# Designing an antibody against the helical surface of EzrA

The surface covered by this binder was mostly helical, with acidic side chains lying beside patches of aromatic and aliphatic ones. It belonged to the septation ring formation regulator EzrA from Canibacter oris, in a sequence that may represent a single domain.

Target sequence: MEKLNEFLQEYDNEALSAELQELQERYTDLRRIERDTVKYSASKRMLSQIRAELDTVAASLQRIERELALRERQAVLV

Starting antibody Fv, heavy and light variable domains: VH: EVQLVESGGGLVQPGGSLRLSCAASGFFIKFSYIHWVRQAPGKGLEWVGAIRVRRGITNYADSVKGRFTISADTSKNTAYLQMNSLRAEDTAVYYCARESKAPLVRAFDYWGQGTLVTVSS VL: DIQMTQSPSSLSASVGDRVTITCRASQVINLQLAWYQQKPGKAPKLLIYAASILQSGVPSRFSGSGSGTDFTLTISSLQPEDFATYYCQQGKSYPLTFGQGTKVEIK

In silico complex, binder last:
């Protein structure tokens, strides 16, 4: 976990923001697929897979959002 | 369980064409980057190309540009490698691989078993 | 293009030995370095990503270190199942490139 945070520090804001936008779009698509699966399919295996993907994307979003927020606070103080 | 299964390899003459398939299960290919990596007999690993499936964006090694095309069909959860104008030096085991979900890492966490392509007269 | 150079090309070692393999990139790749193990007739298996993060299910005797251009894979106590070829790979820029491989053999 700490090593993944250090990894993200190697990227500029443009790279992190582009990845953030991609992950946000994936999250929105996965939420739509989740709703459709609940409504039309009821497949427990498919729902479990969708929810695991949602968890992975959410964790990645949180890491990037945290790094960008830290950079914004540091820029204000300097 | 994440799994990738390549198929479509075989013997083909120089100048010929072949299409490889990479059938994925246990994850949604739509939200993945799929890579093709090859290995000539007794040699090391060579990256061939990638597709960012959601966006349809592809990238290729110089050695295959203009001859190979990567595509995906999200309804079949399958990626493809179309190989045209094949040469003897294209002889290799071809792997498809999934890019790690850790953002910006660009490592391959799951690989198929490989399919052999032999280009020979 | 970023060239990846592994050292040594091969080595012989005994079970229980500490084994070190190095990988050098021709350009700065920060922490975008992965290590793979490959046994004959099998697909590569990811061991380490982001230079030092152990992939799930990989034994803790494997470790990675380095940043920038110089990277090391270490096996703290070589086991019989570790005799294989090892590859490094940079993830910084396309084309993604691999080192030429290091074959680890039983002495």
């Amino acid at each position: 976990m700490e090593k993944l945070n250090e990894f993200l520090q190697e990227y500029d804001n443009e790279a992190l923001s582009a990845e953030l936008q991609e992950l946000q779009e994936r999250y929105t698509d996965l939420r739509r697929i989740e709703r459709d699966t609940v409504k039309y399919s009821a497949s427990k295996r498919m729902l479990s897979q969708i929810r695991a993907e949602l968890d992975t994307v959410a964790a990645s979003l949180q890491r990037i959002e945290r790094e960008l927020a830290l950079r914004e606070r540091q820029a204000v103080l300097v | 369980e994440v799994q990738l299964v390549e198929s479509g390899g075989g013997l083909v003459q120089p100048g010929g064409s072949l299409r490889l398939s990479c059938a994925a299960s246990g994850f949604f290919i739509k939200f993945s980057y799929i890579h093709w990596v090859r290995q000539a007999p007794g040699k090391g690993l060579e990256w061939v190309g990638a597709i960012r499936v959601r966006r349809g964006i592809t990238n290729y090694a110089d050695s295959v540009k203009g001859r190979f095309t990567i595509s995906a069909d999200t309804s079949k959860n399958t990626a493809y490698l179309q190989m045209n104008s094949l040469r003897a030096e294209d002889t290799a085991v071809y792997y498809c691989a999934r890019e790690s979900k850790a953002p910006l890492v660009r490592a391959f966490d799951y690989w198929g078993q490989g399919t052999l392509v032999t280009v020979s007269s | 293009d970023i060239q990846m150079t592994q050292s040594p090309s091969s080595l012989s070692a005994s079970v229980g030995d500490r084994v070190t393999i190095t990988c050098r990139a021709s350009q700065v790749i920060n922490l975008q370095l992965a290590w793979y193990q490959q046994k004959p007739g099998k697909a590569p298996k990811l061991l380490i990503y982001a230079a030092s993060i152990l992939q799930s299910g990989v034994p803790s005797r494997f470790s990675g270190s380095g940043s920038g251009t110089d990277f090391t894979l270490t096996i703290s106590s070589l086991q019989p199942e570790d005799f294989a070829t090892y590859y490094c790979q940079q993830g910084k820029s396309y084309p993604l490139t691999f080192g030429q491989g290091t074959k680890v053999e039983i002495k």

Numbering runs sequentially along each chain, without an antibody numbering scheme. Every structure and outcome came from a prediction model, and nothing was measured in the laboratory.

At the start, the light chain covered the target's N-terminal stretch, from Lys3 to Tyr11. Heavy CDR-H2 faced the target's acidic Glu22, Glu25 and Asp29, while CDR-H1 lay against Leu30, Ile33 and Ile50. CDR-H3 reached from the target's Phe7 across to Ser60 and Ile64. Each step was built on the best design so far and compared with it.

## Step 1: heavy Arg52Tyr

Heavy Arg52Tyr, in CDR-H2, scored above the starting design. The arginine had packed against the target's Glu22 and formed a salt bridge with it. Tyrosine kept the packing and hydrogen-bonded to both Glu22 and Arg26, although heavy Leu104 lost touch with the target's Phe7. A hydroxyl can both donate and accept hydrogen bonds, which probably suited a site offering both charges. The mutation was carried forward.

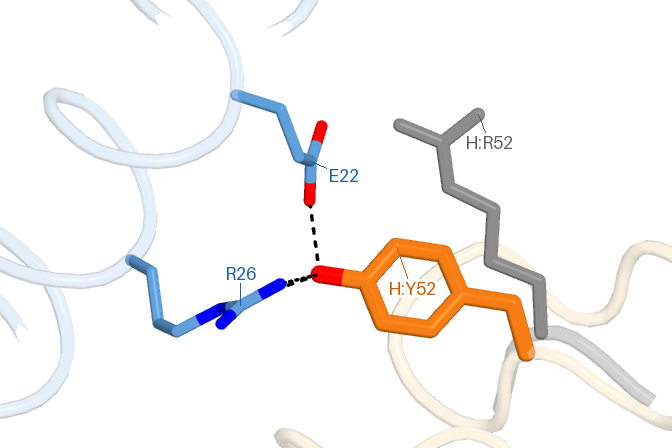
Heavy Arg52Tyr beside target Glu22 and Arg26, with the old side chain in gray, the new one in orange and target residues in blue. Throughout, dashed lines are the polar contacts of just the one model drawn; the text follows the consensus of the predictions, so the two can differ.

## Step 2: heavy Tyr52Leu

With heavy Tyr52Leu, the antibody was less likely to bind, by the model. Leucine only grazed the target's Glu22, and the hydrogen bonds to Glu22 and Arg26 disappeared. A shorter, nonpolar side chain apparently had little to offer this charged pair, so tyrosine stayed.

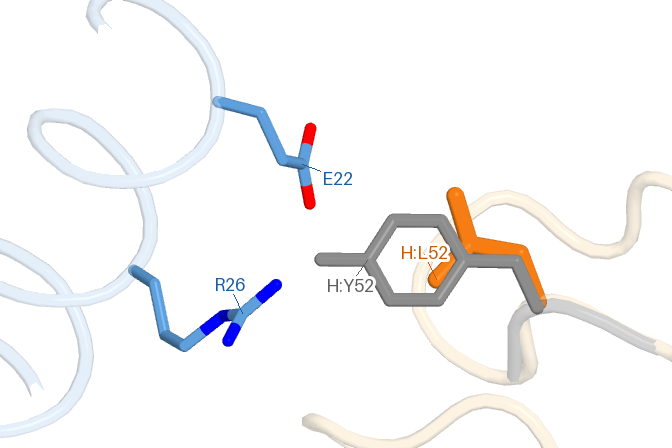
Heavy Tyr52Leu with target Glu22 and Arg26.

## Step 3: light Leu31Ser

Light Leu31Ser, in CDR-L1, was computed to be favorable. Leucine had rested against the target's Phe7 and Glu10. Serine still touched Phe7 and hydrogen-bonded to Glu10 through both side-chain and backbone interactions, plausibly a better match for a carboxylate. Heavy Leu104 also regained the target's Phe7, while heavy Lys101 lost its salt bridge to Glu53. The serine joined the best design so far.

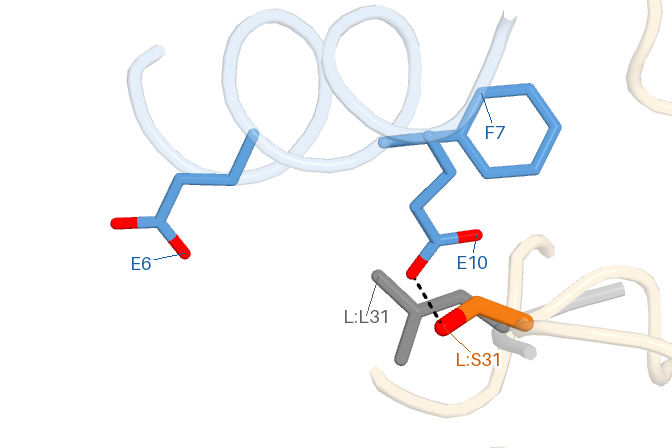
Light Leu31Ser with target Glu6, Phe7 and Glu10.

## Step 4: heavy Phe28Leu

Heavy Phe28Leu, in CDR-H1, scored about level with the best design so far. Phenylalanine had packed against the target's Met46, Gln49, Ile50 and Glu53, with a backbone hydrogen bond to Glu53. Leucine merely brushed Leu30 and Ile50, but the salt bridge from heavy Lys101 to Glu53 returned. Either that compensated or the ring had contributed little. The mutation was not kept.

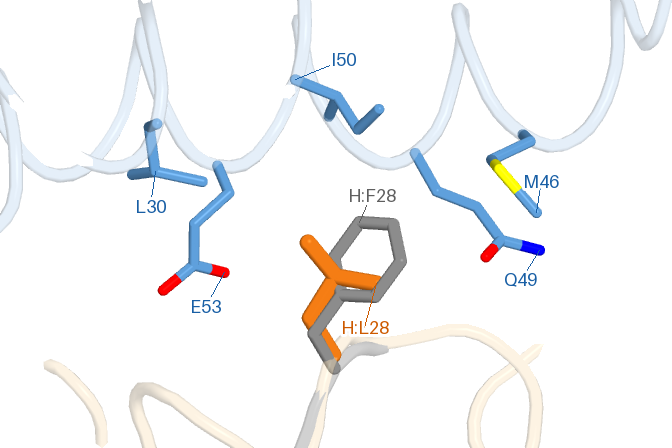
Heavy Phe28Leu with target Leu30, Met46, Gln49, Ile50 and Glu53.

## Step 5: heavy Phe28Trp

Heavy Phe28Trp scored below the best design so far. Of phenylalanine's partners on the target, tryptophan retained only Ile50. The heavy Lys101 salt bridge reappeared here too, without preventing the decline. Since the smaller leucine had been tolerated, the indole may have been too bulky to settle here. Phenylalanine remained.

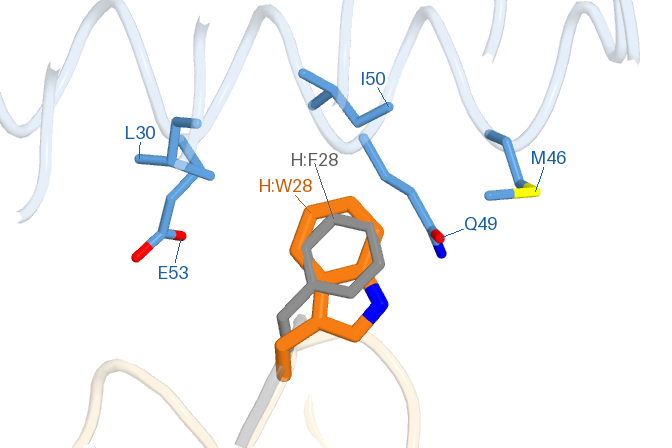
Heavy Phe28Trp with target Leu30, Met46, Gln49, Ile50 and Glu53.

## Step 6: heavy Arg55Lys

The computed effect of heavy Arg55Lys, in CDR-H2, was neutral. Lysine formed the same salt bridges as arginine, to the target's Glu22 and Glu25, suggesting that either long, positive side chain could serve. Arginine was retained.

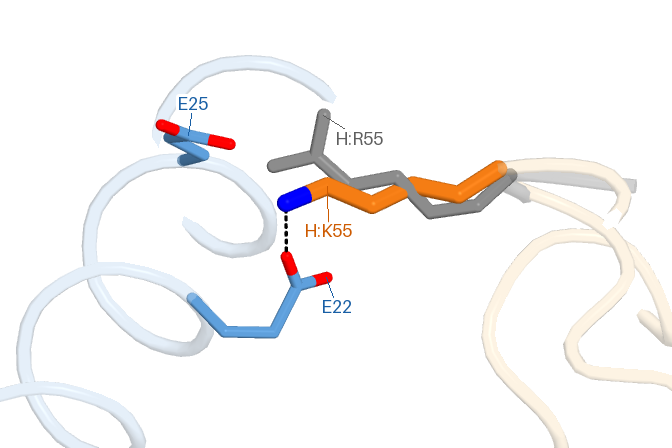
Heavy Arg55Lys with target Glu22 and Glu25.

## Step 7: heavy Leu104Asn

Heavy Leu104Asn, in CDR-H3, made binding far less likely, by the model. Leucine had nestled against the target's Phe7, Tyr11 and Glu19, with a backbone hydrogen bond to Tyr11. The variant could not be placed reliably, so its contacts were unknown. A small polar amide was probably a poor substitute against two aromatic rings, and it was dropped.

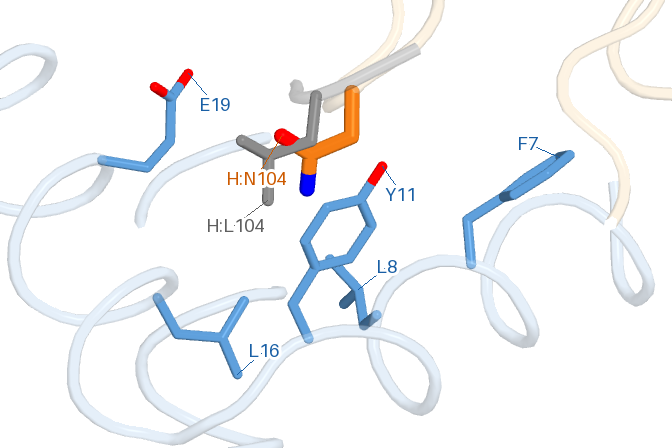
Heavy Leu104Asn with target Phe7, Leu8, Tyr11, Leu16 and Glu19.

## Step 8: heavy Tyr52Phe/Pro103Arg and light Gln32Tyr

Together, heavy Tyr52Phe/Pro103Arg and light Gln32Tyr scored far below the best design so far, and no trustworthy complex emerged. The mutations removed the heavy Tyr52 hydroxyl facing the target's Glu22 and Arg26, and replaced the light-chain glutamine that had hydrogen-bonded to Tyr11. They also put a long cation where a compact proline had met the target's Glu19, Ser60 and Ile64. Any of these could have mattered, and none was kept.

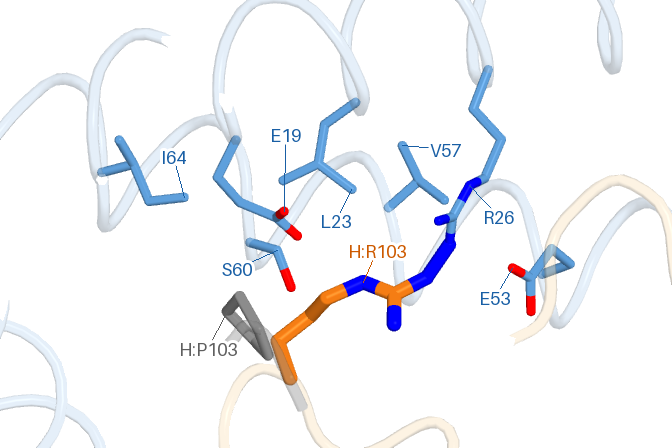
Heavy Pro103Arg with target Glu19, Leu23, Arg26, Glu53, Val57, Ser60 and Ile64.

## Step 9: heavy Ile57Thr

Heavy Ile57Thr left the predicted likelihood of binding essentially unchanged. Neither side chain at this CDR-H2 position made lasting contact with the target, which probably explained the indifference. Isoleucine stayed.

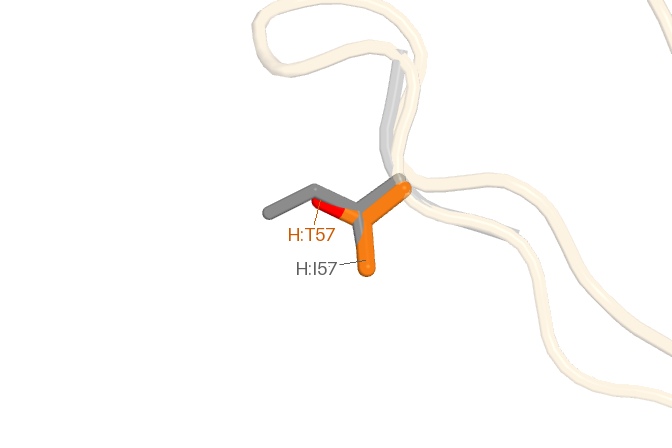
Heavy Ile57Thr, with no target residue near enough to be drawn.

## Step 10: heavy Phe31Ile/Pro103Leu and light Ser52Ile

The combination of heavy Phe31Ile/Pro103Leu and light Ser52Ile was computed to be unfavorable. Heavy Ile31 kept the target's Arg26 and Leu30 but exchanged Asp29 and Ile33 for Glu53. Heavy Leu103 added the target's Leu8 and Arg63 to proline's partners. In CDR-L2, light Ile52 packed against the target's Lys3, where serine had made a backbone hydrogen bond. Wider contact at one position did not secure a gain, though no single mutation could be blamed. All were discarded.

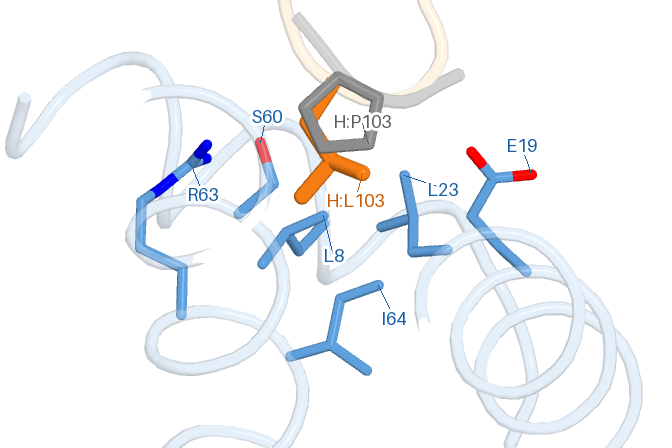
Heavy Pro103Leu with target Leu8, Glu19, Leu23, Ser60, Arg63 and Ile64.

## Step 11: heavy Leu104Pro

By the model, heavy Leu104Pro was less likely to bind. Proline still touched the target's Phe7 and Tyr11 and added Leu8, but lost Glu19 and the backbone hydrogen bond to Tyr11. Neighboring heavy Pro103 shifted from the target's Ile64 to Leu23. Proline's nonpolar character may explain why it fared better than asparagine, while its rigid ring perhaps altered the loop's fit. Leucine was retained.

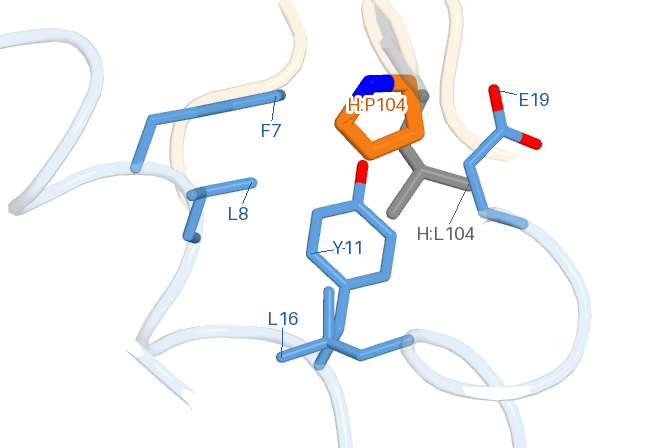
Heavy Leu104Pro with target Phe7, Leu8, Tyr11, Leu16 and Glu19.

## Step 12: heavy Gly26Asn/Arg55Tyr/Leu104Lys

Heavy Gly26Asn/Arg55Tyr/Leu104Lys was computed to be strongly unfavorable, and its placement was too uncertain to interpret. Glycine had scarcely reached the target's Gln49. Tyrosine removed the charge that had paired with Glu22 and Glu25, and lysine introduced one where leucine had met Phe7 and Tyr11. The earlier steps made the loss of leucine a suspect, but this step did not isolate it. The set was rejected.

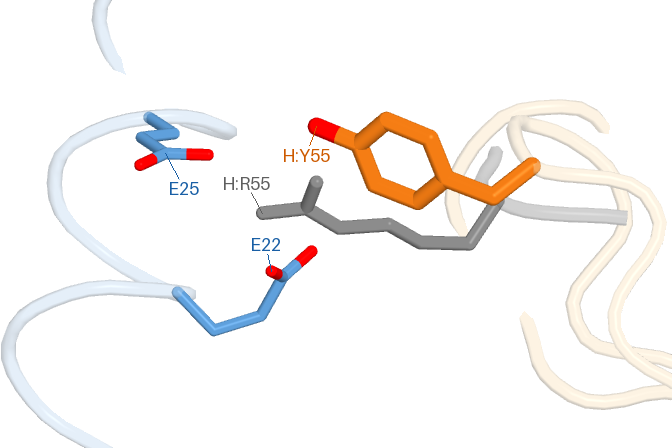
Heavy Arg55Tyr, laid onto the earlier design's pose, with target Glu22 and Glu25.

## Step 13: heavy Arg54Leu/Leu104Arg and light Ile53Leu

The variant carrying heavy Arg54Leu/Leu104Arg and light Ile53Leu scored far below the best design so far. Heavy Leu54 merely packed against the target's Asp29, giving up salt bridges to Glu22, Glu25 and Asp29, and heavy Tyr52 lost its hydrogen bond to Glu22. Heavy Arg104 kept leucine's packing partners but not the backbone bond to Tyr11. Light Leu53 held the target's Lys3 and Leu4 but released Met1. Both heavy-chain mutations were plausible causes, and nothing was carried forward.

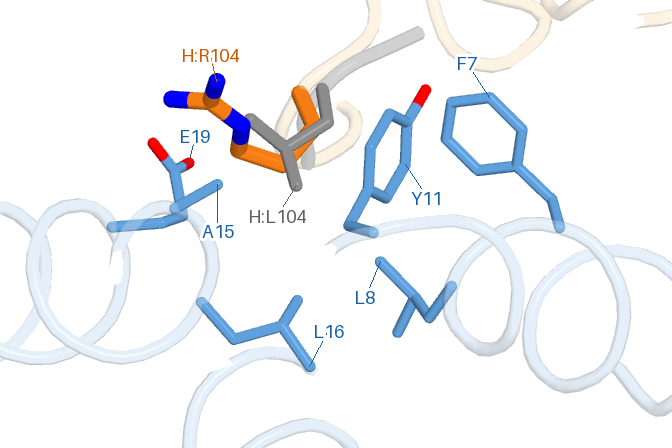
Heavy Leu104Arg with target Phe7, Leu8, Tyr11, Ala15, Leu16 and Glu19.

## Step 14: heavy Phe28Leu/Glu99Gln/Lys101Gln

Heavy Phe28Leu/Glu99Gln/Lys101Gln was more likely to bind, by the model. Leu28 kept the packing and backbone hydrogen bond at the target's Glu53 but left Met46, Gln49 and Ile50. In CDR-H3, Gln101 touched the target's Thr56 as lysine had, and position 99 made no persistent contact in either form. Heavy Pro103 exchanged the target's Glu19 and Ile64 for Leu8, and heavy Leu104 lost Phe7.

These contacts did not explain the gain. Phe28Leu alone had been neutral, so the glutamines probably contributed, individually or in combination with it. This became the best design so far.

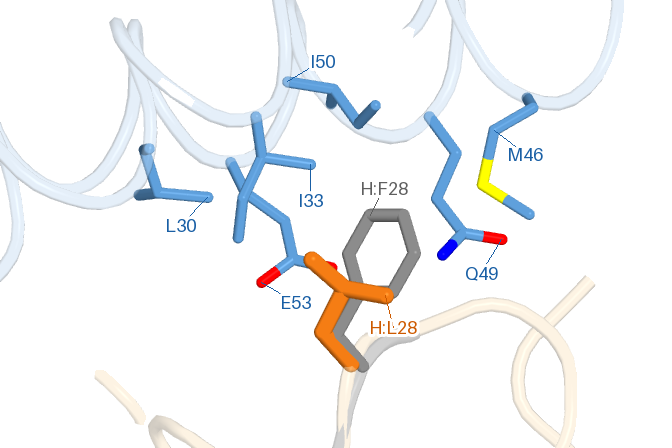
Heavy Phe28Leu with target Leu30, Ile33, Met46, Gln49, Ile50 and Glu53.

## Step 15: heavy Leu28His

Heavy Leu28His scored much the same as the best design so far. Histidine preserved leucine's contacts with the target's Glu53, added a side-chain hydrogen bond to it, and reached Ile33 and Ile50. The richer contacts brought no computed benefit, again suggesting a fairly tolerant position. Leucine stayed.

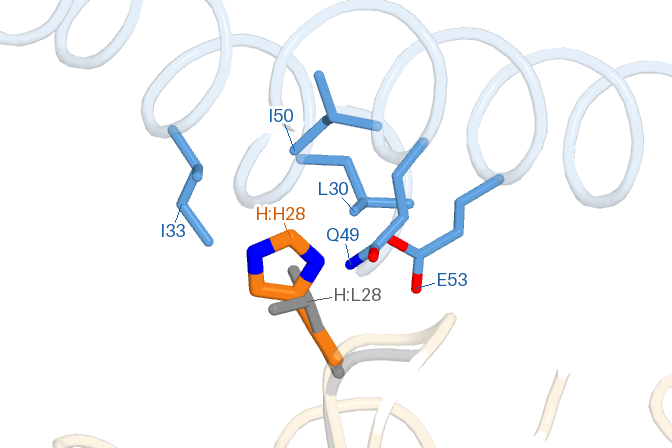
Heavy Leu28His with target Leu30, Ile33, Gln49, Ile50 and Glu53.

## The final design and what the target favored

The best design overall came from step 14 and carried heavy Phe28Leu/Arg52Tyr/Glu99Gln/Lys101Gln and light Leu31Ser. It scored far above the start, with a confidently predicted interface.

Final sequences: VH: EVQLVESGGGLVQPGGSLRLSCAASGFLIKFSYIHWVRQAPGKGLEWVGAIYVRRGITNYADSVKGRFTISADTSKNTAYLQMNSLRAEDTAVYYCARQSQAPLVRAFDYWGQGTLVTVSS VL: DIQMTQSPSSLSASVGDRVTITCRASQVINSQLAWYQQKPGKAPKLLIYAASILQSGVPSRFSGSGSGTDFTLTISSLQPEDFATYYCQQGKSYPLTFGQGTKVEIK

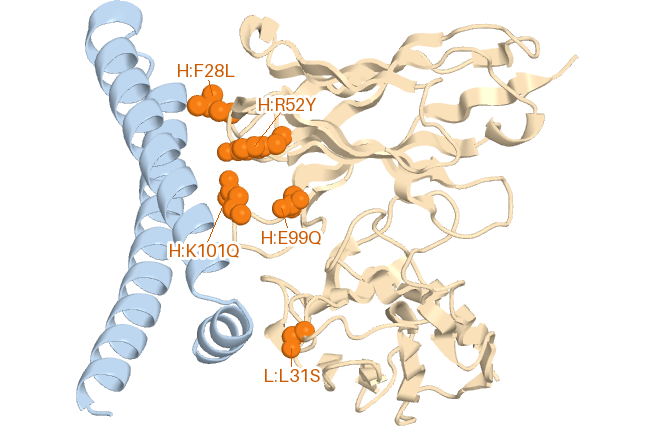
The whole final complex, with the target in pale blue, the binder in pale orange and side chains that differ from the start as orange spheres.

The predictions favored leucine at heavy 104, beside the target's Tyr11 and Glu19, with heavy Val105 and light Gln32 covering Phe7. They favored hydroxyls at two polar sites: tyrosine at heavy 52 for the target's Glu22 and Arg26, and serine at light 31 for Glu10. Positive side chains at heavy 54 and 55 matched the acidic patch of Glu22, Glu25 and Asp29, although their removal was only tested alongside other mutations.

Heavy Phe31 and Pro103 supplied further packing, but were likewise never changed alone. Glutamines at heavy 99 and 101 were favored as part of a group, and heavy 28 accepted medium-sized side chains. The predictions argued against tryptophan at heavy 28, leucine at heavy 52, and asparagine or proline at heavy 104, where positive side chains also appeared only in variants that scored poorly.